Designing a minibinder against a CdiI immunity protein domain

The target is a CdiI immunity protein domain-containing protein from Nocardiopsaceae.

Target sequence: MDRDFREEFSHLTYFVEAYLHQDWGIEGGSIEEVMRSKRELAPVVPGIRSDAEKLLAESLSERALEDIFENTWGSGYEPGDATDGSWADALREIIDASLSVESTENT

Starting binder: PSEEELQVRYRAEIEQLLAEVFSLAEQVELDLRDAVIVFEAKEIEERVQNEDLEAIRLRAIVYALQAQKRHFQDKVERKKAAQ

Folding the sequences together gives this model.
């Protein structure tokens, strides 16, 4: 296979695996809360945002996105907890949280 | 299993994962992101040694360390494939 998914989306992959795991609720009540609670993530948040933007732009089906989150990443996050229930919206939430964190870091 | 049994199990797993993460990180050149991950692992090591942590918190740590291990395993494998 010519495509190395884990390398291509490496910042997003690590973030989801490490922090949006099966018990992610212990890490925070929203993706933004999780990002802000982990101060060491601040230098890599722009990479997380960029990876999420790139993946969203691929316009993958909801089934493909679900497979990535649940099977490739083993995520416990579910879009319906804090969004209107789509995996594309989960990526948008990651992007929005990243922008909010990046904005705070610049002030 | 009891809370105490889970803590023992997770602490043993954490010790093994930390050793693996540090060993893998030594095999690659660390960029900024890698240095952040190694710093995170060192903070985890200190917390686990010095804090009385509940099993659910230790399990969350296991998840984070597994992600760190996979990250560095991927880098090692890519380095070997480039040789």
């Amino acid at each position: 296979m010519d495509r190395d998914f884990r390398e291509e989306f490496s910042h997003l992959t690590y973030f989801v695996e490490a922090y949006l795991h099966q018990d992610w609720g212990i890490e925070g009540g929203s993706i933004e809360e999780v990002m802000r609670s982990k101060r060491e993530l601040a230098p890599v948040v722009p990479g997380i945002r960029s990876d999420a933007e790139k993946l969203l732009a691929e316009s993958l089906s909801e089934r493909a996105l679900e497979d990535i989150f649940e099977n490739t990443w083993g995520s416990g996050y579910e879009p319906g907890d804090a969004t209107d229930g789509s995996w594309a919206d989960a990526l948008r939430e990651i992007i929005d949280a990243s922008l909010s964190v990046e904005s705070t870091e610049n002030t | 299993p009891s809370e105490e049994e889970l803590q023992v199990r997770y602490r043993a797993e954490i010790e093994q994962l930390l050793a693996e993460v540090f060993s893998l990180a030594e095999q690659v050149e660390l960029d900024l992101r890698d240095a952040v991950i190694v710093f995170e692992a060192k903070e985890i090591e200190e917390r686990v040694q010095n804090e009385d942590l509940e099993a659910i918190r230790l399990r969350a740590i296991v998840y984070a360390l597994q992600a760190q291990k996979r990250h560095f395993q991927d880098k090692v494998e890519r380095k070997k494939a480039a040789q």

All structures and outcomes here are computed predictions rather than measurements.

1. Problem: Do the binder replacements Val62 to Ile and Asp74 to Glu undermine the reference (the best design so far, initially the starting binder)? Solution: No, they are predicted to build on it, and this mutant becomes the reference. On helix 3, the longer Glu74 keeps the salt bridge to target Arg6 and also lies against that residue. Position 62 has no lasting target contact either way. Better reach at 74 may explain the gain, though neither replacement is tested alone.

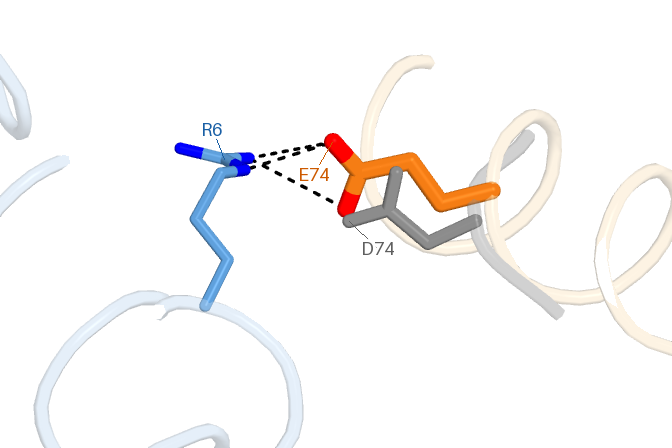
Asp74 to Glu beside target Arg6, with the old side chain gray, the new one orange and target residues blue. Each close-up shows one of several predicted models, with close polar atoms joined by dashes; the discussion ignores those that don't recur across predictions.

2. Problem: Do Arg33 to Tyr, Glu40 to Met, Arg57 to Tyr and Arg70 to Trp make a weaker binder? Solution: Yes, far weaker by prediction, with no reliable placement on the target. In the reference, Arg33 hydrogen-bonds to target Ser10, binder Glu40 to target Tyr14 and Tyr19, and Arg57 to the backbone of target Ile26, while Arg70 pairs with target Glu17. Losing these polar partners together is probably costly, but no single one can be blamed.

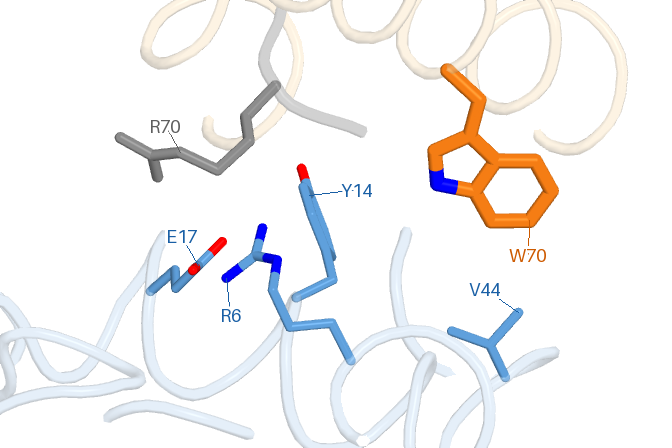
Arg70 to Trp, laid onto the earlier design's pose, with target Arg6, Tyr14, Glu17 and Val44.

3. Problem: Does the mutant with Ile37 to Val, Arg57 to Gln, Ala67 to Phe and Arg78 to Glu bind more tightly? Solution: No; predicted binding is much weaker, and the pose is uncertain. In the reference, Ile37 touches target Tyr14, Arg57 holds target Ile26, and Ala67 nestles against target Tyr14, Glu17 and Ala18. Phenylalanine may crowd that spot, and Glu78 may repel target Asp4 and Glu7, the salt-bridge partners of Arg78.

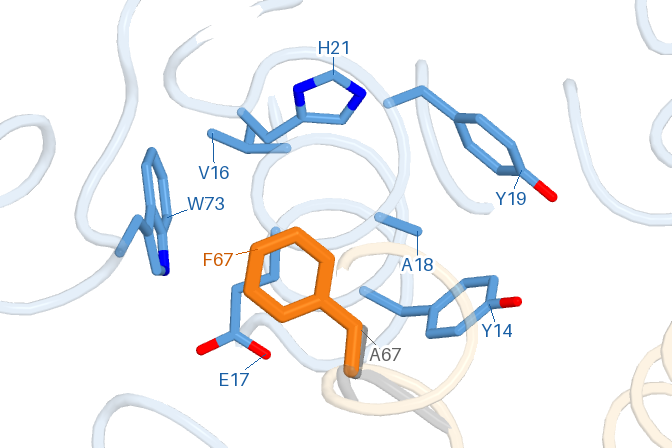
Ala67 to Phe, laid onto the earlier design's pose, with target Tyr14, Glu17, Ala18 and their neighbors.

4. Problem: Would you keep the Tyr63 to Glu mutant or drop it? Solution: Drop it; predicted binding suffers greatly, and no dependable pose emerges. Tyr63, on helix 3, rests against His21 and Asp23 in a target loop. Glutamate removes the broad ring and would bring negative charge near Asp23, and either effect could hurt.

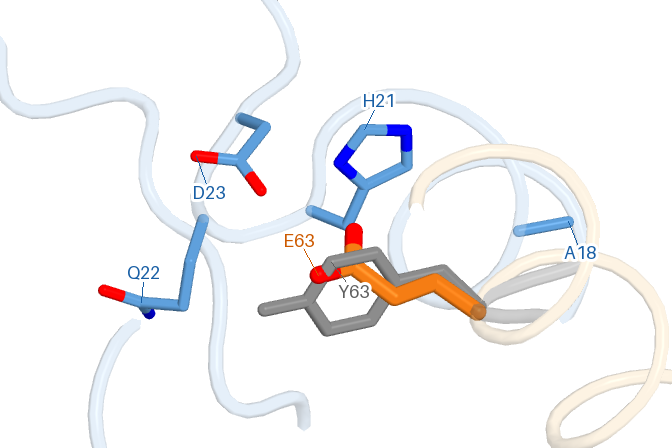
Tyr63 to Glu, laid onto the earlier design's pose, with target Ala18, His21, Gln22 and Asp23.

5. Problem: Will Arg33 to Leu let the binder engage the target more strongly? Solution: No, far less strongly in the model, which cannot settle on a pose. Arg33, on helix 2, touches target Ser10, His11 and Val44 and hydrogen-bonds to Ser10. Leucine's side chain cannot form those bonds, which may matter in this particular binder sequence.

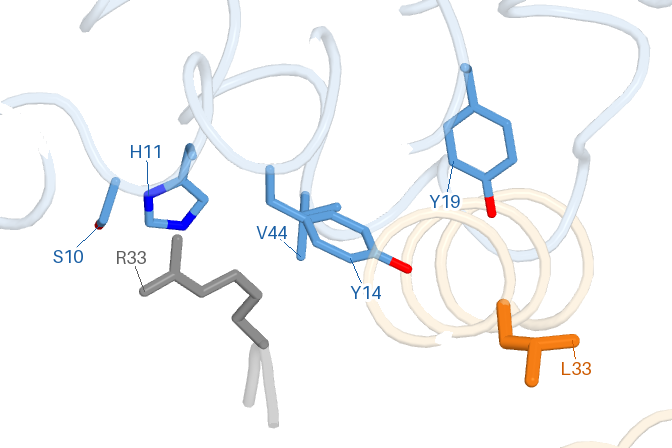
Arg33 to Leu, laid onto the earlier design's pose, with target Ser10, His11, Tyr14, Tyr19 and Val44.

6. Problem: Where does the mutant with Phe39 to Val and Tyr63 to Ser stand? Solution: Behind the reference in predicted binding. Val39 loses the contact that Phe39 makes with target Glu40, and Ser63 reaches target His21 but no longer Asp23. Both replacements trade a ring for a small side chain, so reduced surface coverage is a likely cause.

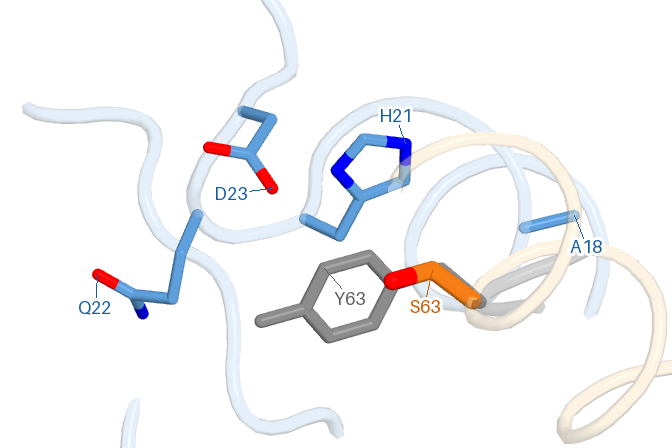
Tyr63 to Ser, with target Ala18, His21, Gln22 and Asp23.

7. Problem: Do Leu32 to Phe, Arg33 to Gly, Glu40 to Asp and Ile56 to Leu undermine the reference? Solution: Yes, severely, according to the prediction. Phe32 meets target Pro43 more fully, and Leu56 still touches target Ile26. However, Gly33 loses target Ser10 and only grazes His11 and Val44. Binder Asp40 keeps the hydrogen bonds to target Tyr14 and Tyr19 but no longer lies against Tyr14. Lost packing may contribute, as may glycine's tendency to loosen helices.

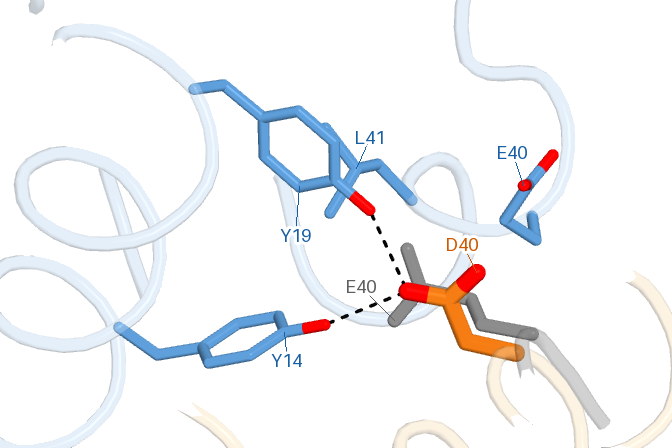
Binder Glu40 to Asp, with target Tyr14, Tyr19, Glu40 and Leu41.

8. Problem: Does Ala64 to Val weaken the binder? Solution: No, it is predicted to strengthen it, and this mutant becomes the reference. Ala64, on helix 3, scarcely reaches target Ala18 and Tyr19, whereas valine sits against both. Its two extra methyl groups appear to fill a small hydrophobic gap.

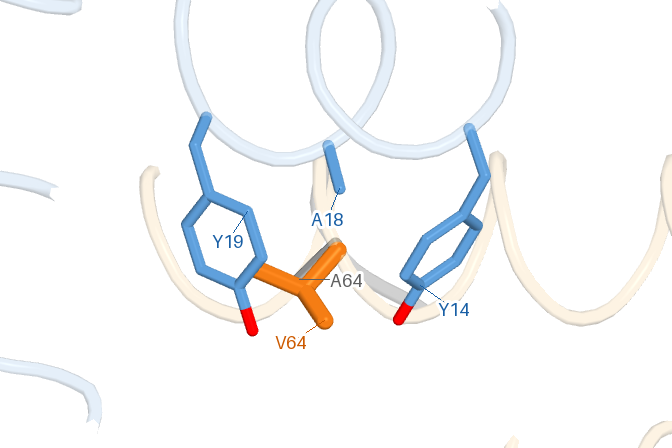
Ala64 to Val, with target Tyr14, Ala18 and Tyr19.

9. Problem: Does the mutant with Arg33 to Leu and Tyr63 to Lys bind more tightly? Solution: No; computed binding is far weaker, with no trustworthy pose. Here the reference's Arg33 hydrogen-bonds to target Ser10 and His11, and Tyr63 touches target His21 and hydrogen-bonds to Asp23. Lysine might seem to suit Asp23, but it lacks the ring's flat surface. The two replacements' effects cannot be separated.

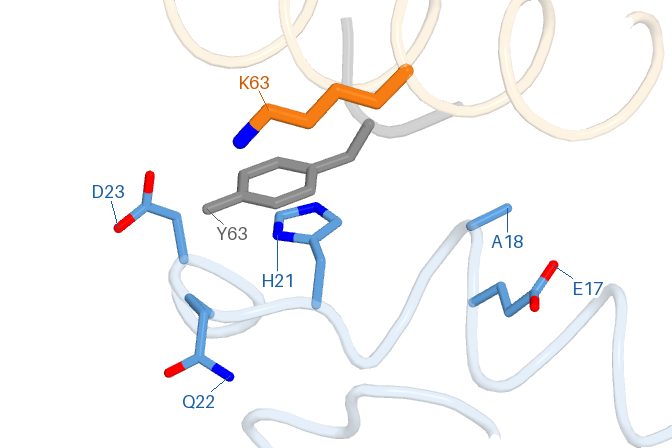
Tyr63 to Lys, with target Glu17, Ala18, His21, Gln22 and Asp23.

10. Problem: Would you keep or drop the mutant with Arg33 to Leu, Glu45 to Leu, Ala60 to Ser and Lys79 to Ala? Solution: Keep it; predicted binding improves, making it the reference. Leu33 gives up the hydrogen bonds but still covers target Ser10, His11 and Val44, and neighboring Leu32 settles against target Pro43 and Val44. Ser60 adds a hydrogen bond to target Glu27, while positions 45 and 79 make no lasting target contact. Leu33 also appears in mutants 5 and 9, so its fate seems to depend on the surrounding sequence, in a way the contacts do not explain.

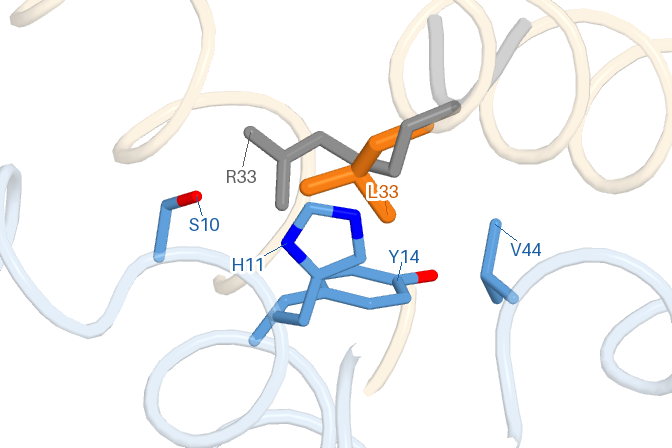
Arg33 to Leu, with target Ser10, His11, Tyr14 and Val44.

11. Problem: Will Phe39 to Tyr and Glu43 to Ser let the binder engage more strongly? Solution: No, about as strongly in the model, so the reference stays. Tyr39 preserves the ring contact with target Glu40, and Ser43 turns a close approach of like charges into a hydrogen bond with that same residue. Losing the contact between Leu32 and target Pro43 may offset any benefit.

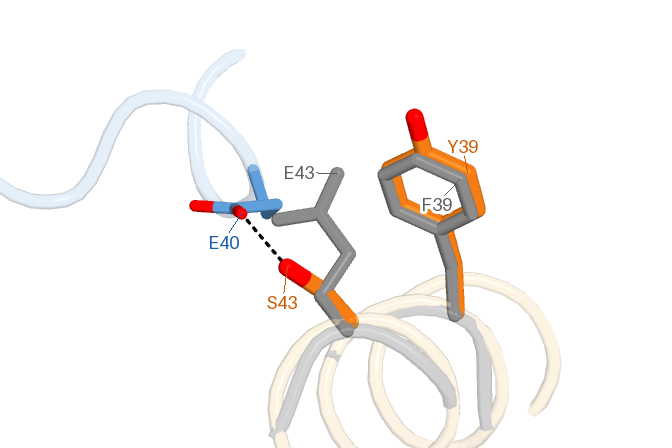
Glu43 to Ser and Phe39 to Tyr, with target Glu40.

12. Problem: Where does the mutant with Val36 to His and Tyr63 to Lys stand? Solution: Far behind the reference in predicted binding. His36 gains a hydrogen bond to the backbone of target Glu40 but loses target Leu41, and Leu32 comes away from target Pro43 and Val44. Lys63 touches target His21 without pairing with Asp23. A bulkier, polar residue may disturb the hydrophobic patch, though the missing ring at 63 is also suspect.

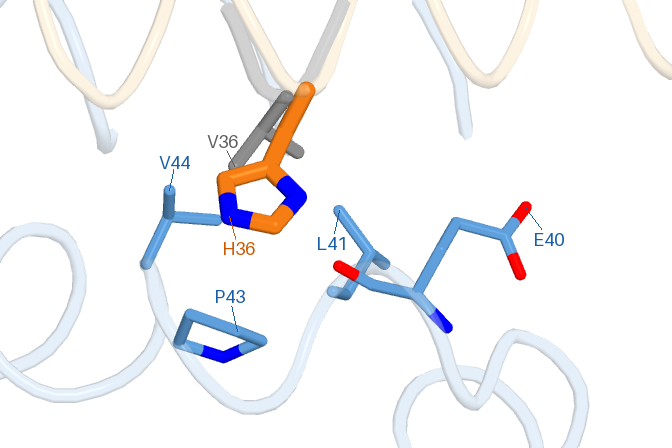
Val36 to His, with target Glu40, Leu41, Pro43 and Val44.

13. Problem: Do Phe39 to Tyr and Ile56 to Leu undermine the reference? Solution: No, the mutant is predicted to keep pace, and the reference stays. Position 39 still presents a ring to target Glu40, and position 56 a branched hydrocarbon to target Ile26. Both sites seem to accept close chemical relatives.

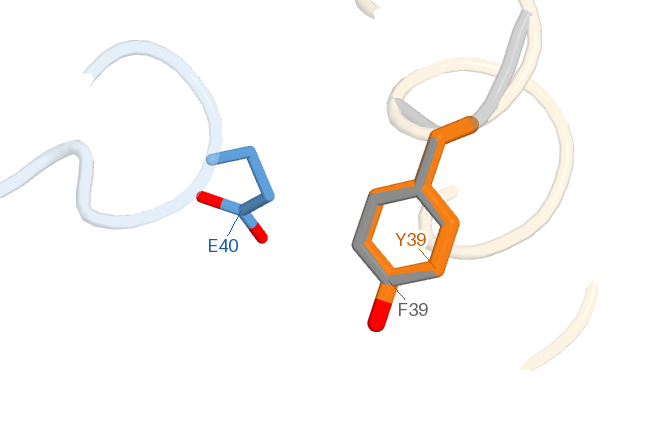
Phe39 to Tyr, with target Glu40.

14. Problem: Do Asp34 to Ala and Lys75 to Ala weaken the binder? Solution: No, predicted binding is essentially unchanged, and neither is carried forward. These positions, on helices 2 and 3, have no persistent target contact before or after, so their charges probably contribute little.

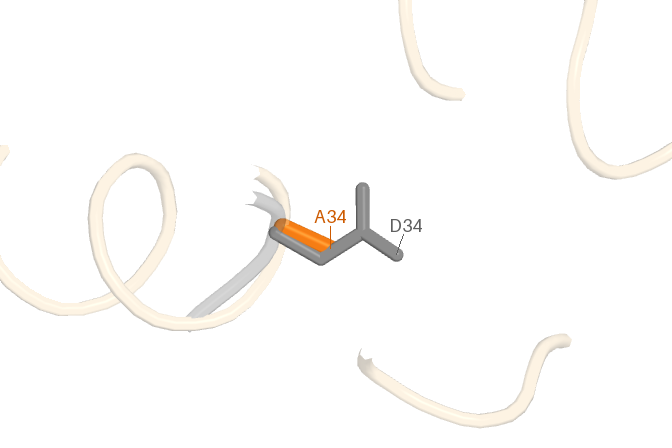
Asp34 to Ala, with no target residue near enough to be drawn.

15. Problem: Does the Ser60 to Ala mutant bind more tightly? Solution: No, computed binding is about the same, and Ser60 stays. Alanine keeps the contact with target Ile26 but loses the hydrogen bond to target Glu27. That bond therefore seems dispensable, and unlikely to explain the gain in mutant 10.

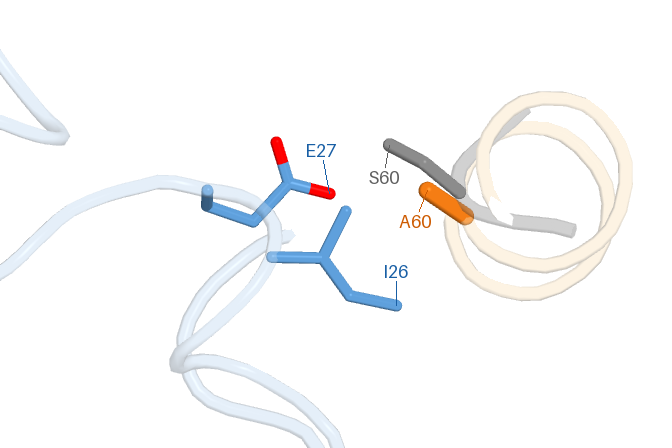
Ser60 to Ala, with target Ile26 and Glu27.

16. Problem: Would you keep the Gln68 to Ile mutant or drop it? Solution: Drop it; predicted binding suffers. Gln68, on helix 3, both touches and hydrogen-bonds to target Tyr14, while isoleucine only touches it. Leu32 also loses target Pro43 and Val44, and Val36 loses target Leu41. Glutamine's fit may help seat both binder helices.

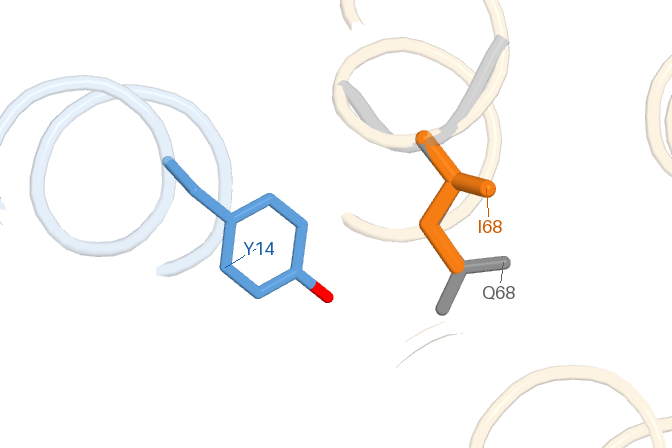
Gln68 to Ile, with target Tyr14.

17. Problem: Will Gln68 to Arg let the binder engage more strongly? Solution: No, much less strongly by prediction. Arginine hydrogen-bonds to target Tyr19 as well as Tyr14, yet binder Glu40 no longer lies against Tyr14, and Ser60 shifts from target Ile26 toward His21. Hydrogen bonding alone seems insufficient here; the long, charged side chain may displace its neighbors.

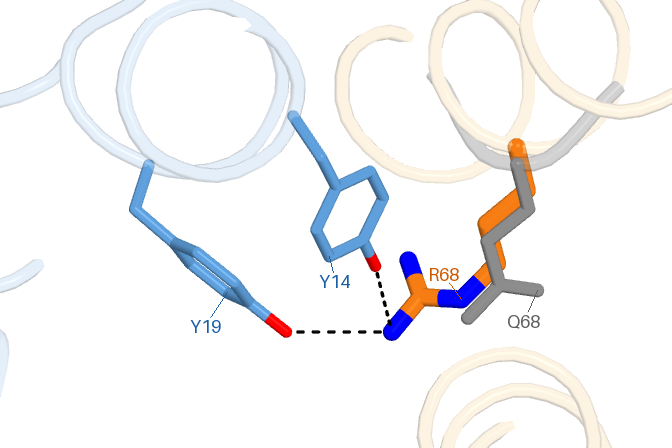
Gln68 to Arg, with target Tyr14 and Tyr19.

18. Problem: Where does the Glu74 to Tyr mutant stand? Solution: Behind the reference in modelled binding. Tyrosine touches target Asp4, Arg6 and Glu7 and hydrogen-bonds to Asp4, but forfeits the salt bridge to Arg6. Binder Arg70 also stops resting against Arg6. Charge pairing appears more valuable here than broader contact.

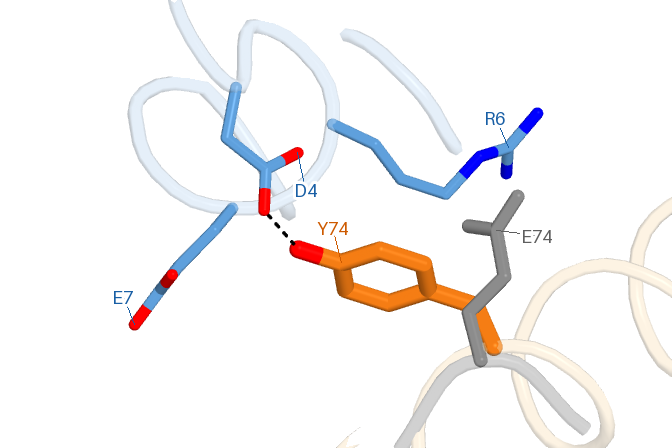
Glu74 to Tyr, with target Asp4, Arg6 and Glu7.

The best design overall is mutant 10, predicted to bind far better than the start, with a confidently modelled interface. It carries Arg33 to Leu, Glu45 to Leu, Ala60 to Ser, Val62 to Ile, Ala64 to Val, Asp74 to Glu and Lys79 to Ala.

Final binder: PSEEELQVRYRAEIEQLLAEVFSLAEQVELDLLDAVIVFEAKEILERVQNEDLEAIRLRSIIYVLQAQKRHFQEKVERAKAAQ

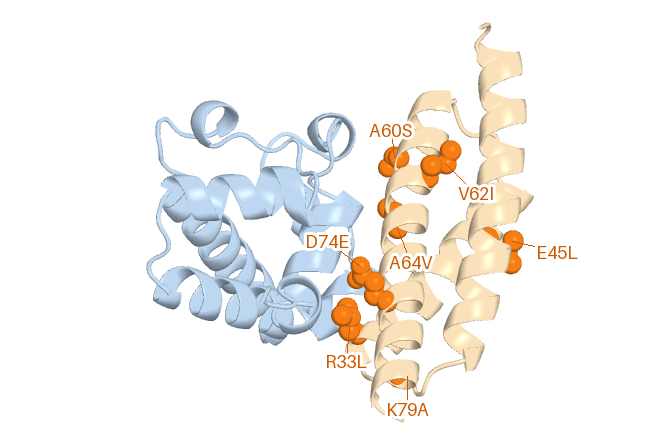
The final complex, with the target pale blue, the binder pale orange and side chains that differ from the start as orange spheres.

The predictions favor a close fit around target Tyr14, Ala18 and Tyr19, supplied by binder Ile37, Glu40, Val64, Ala67 and Gln68. Valine beats alanine at 64, and neutral, polar glutamine beats isoleucine and arginine at 68. They also favor the ring of Tyr63 against target His21 and Asp23, and an acid at 74 facing target Arg6, flanked by Arg70 and Arg78, which pair with target Glu17 and Asp4.

On helix 2, the favored design covers the patch around target Pro43 and Val44 with hydrophobic Leu32, Leu33 and Val36, although Leu33 succeeds only alongside other replacements. Either phenylalanine or tyrosine serves at 39, isoleucine or leucine at 56, and serine or alanine at 60. The predictions argue against removing the ring at 63, giving up the acid at 74, or adding hydrogen bonds at the expense of existing packing.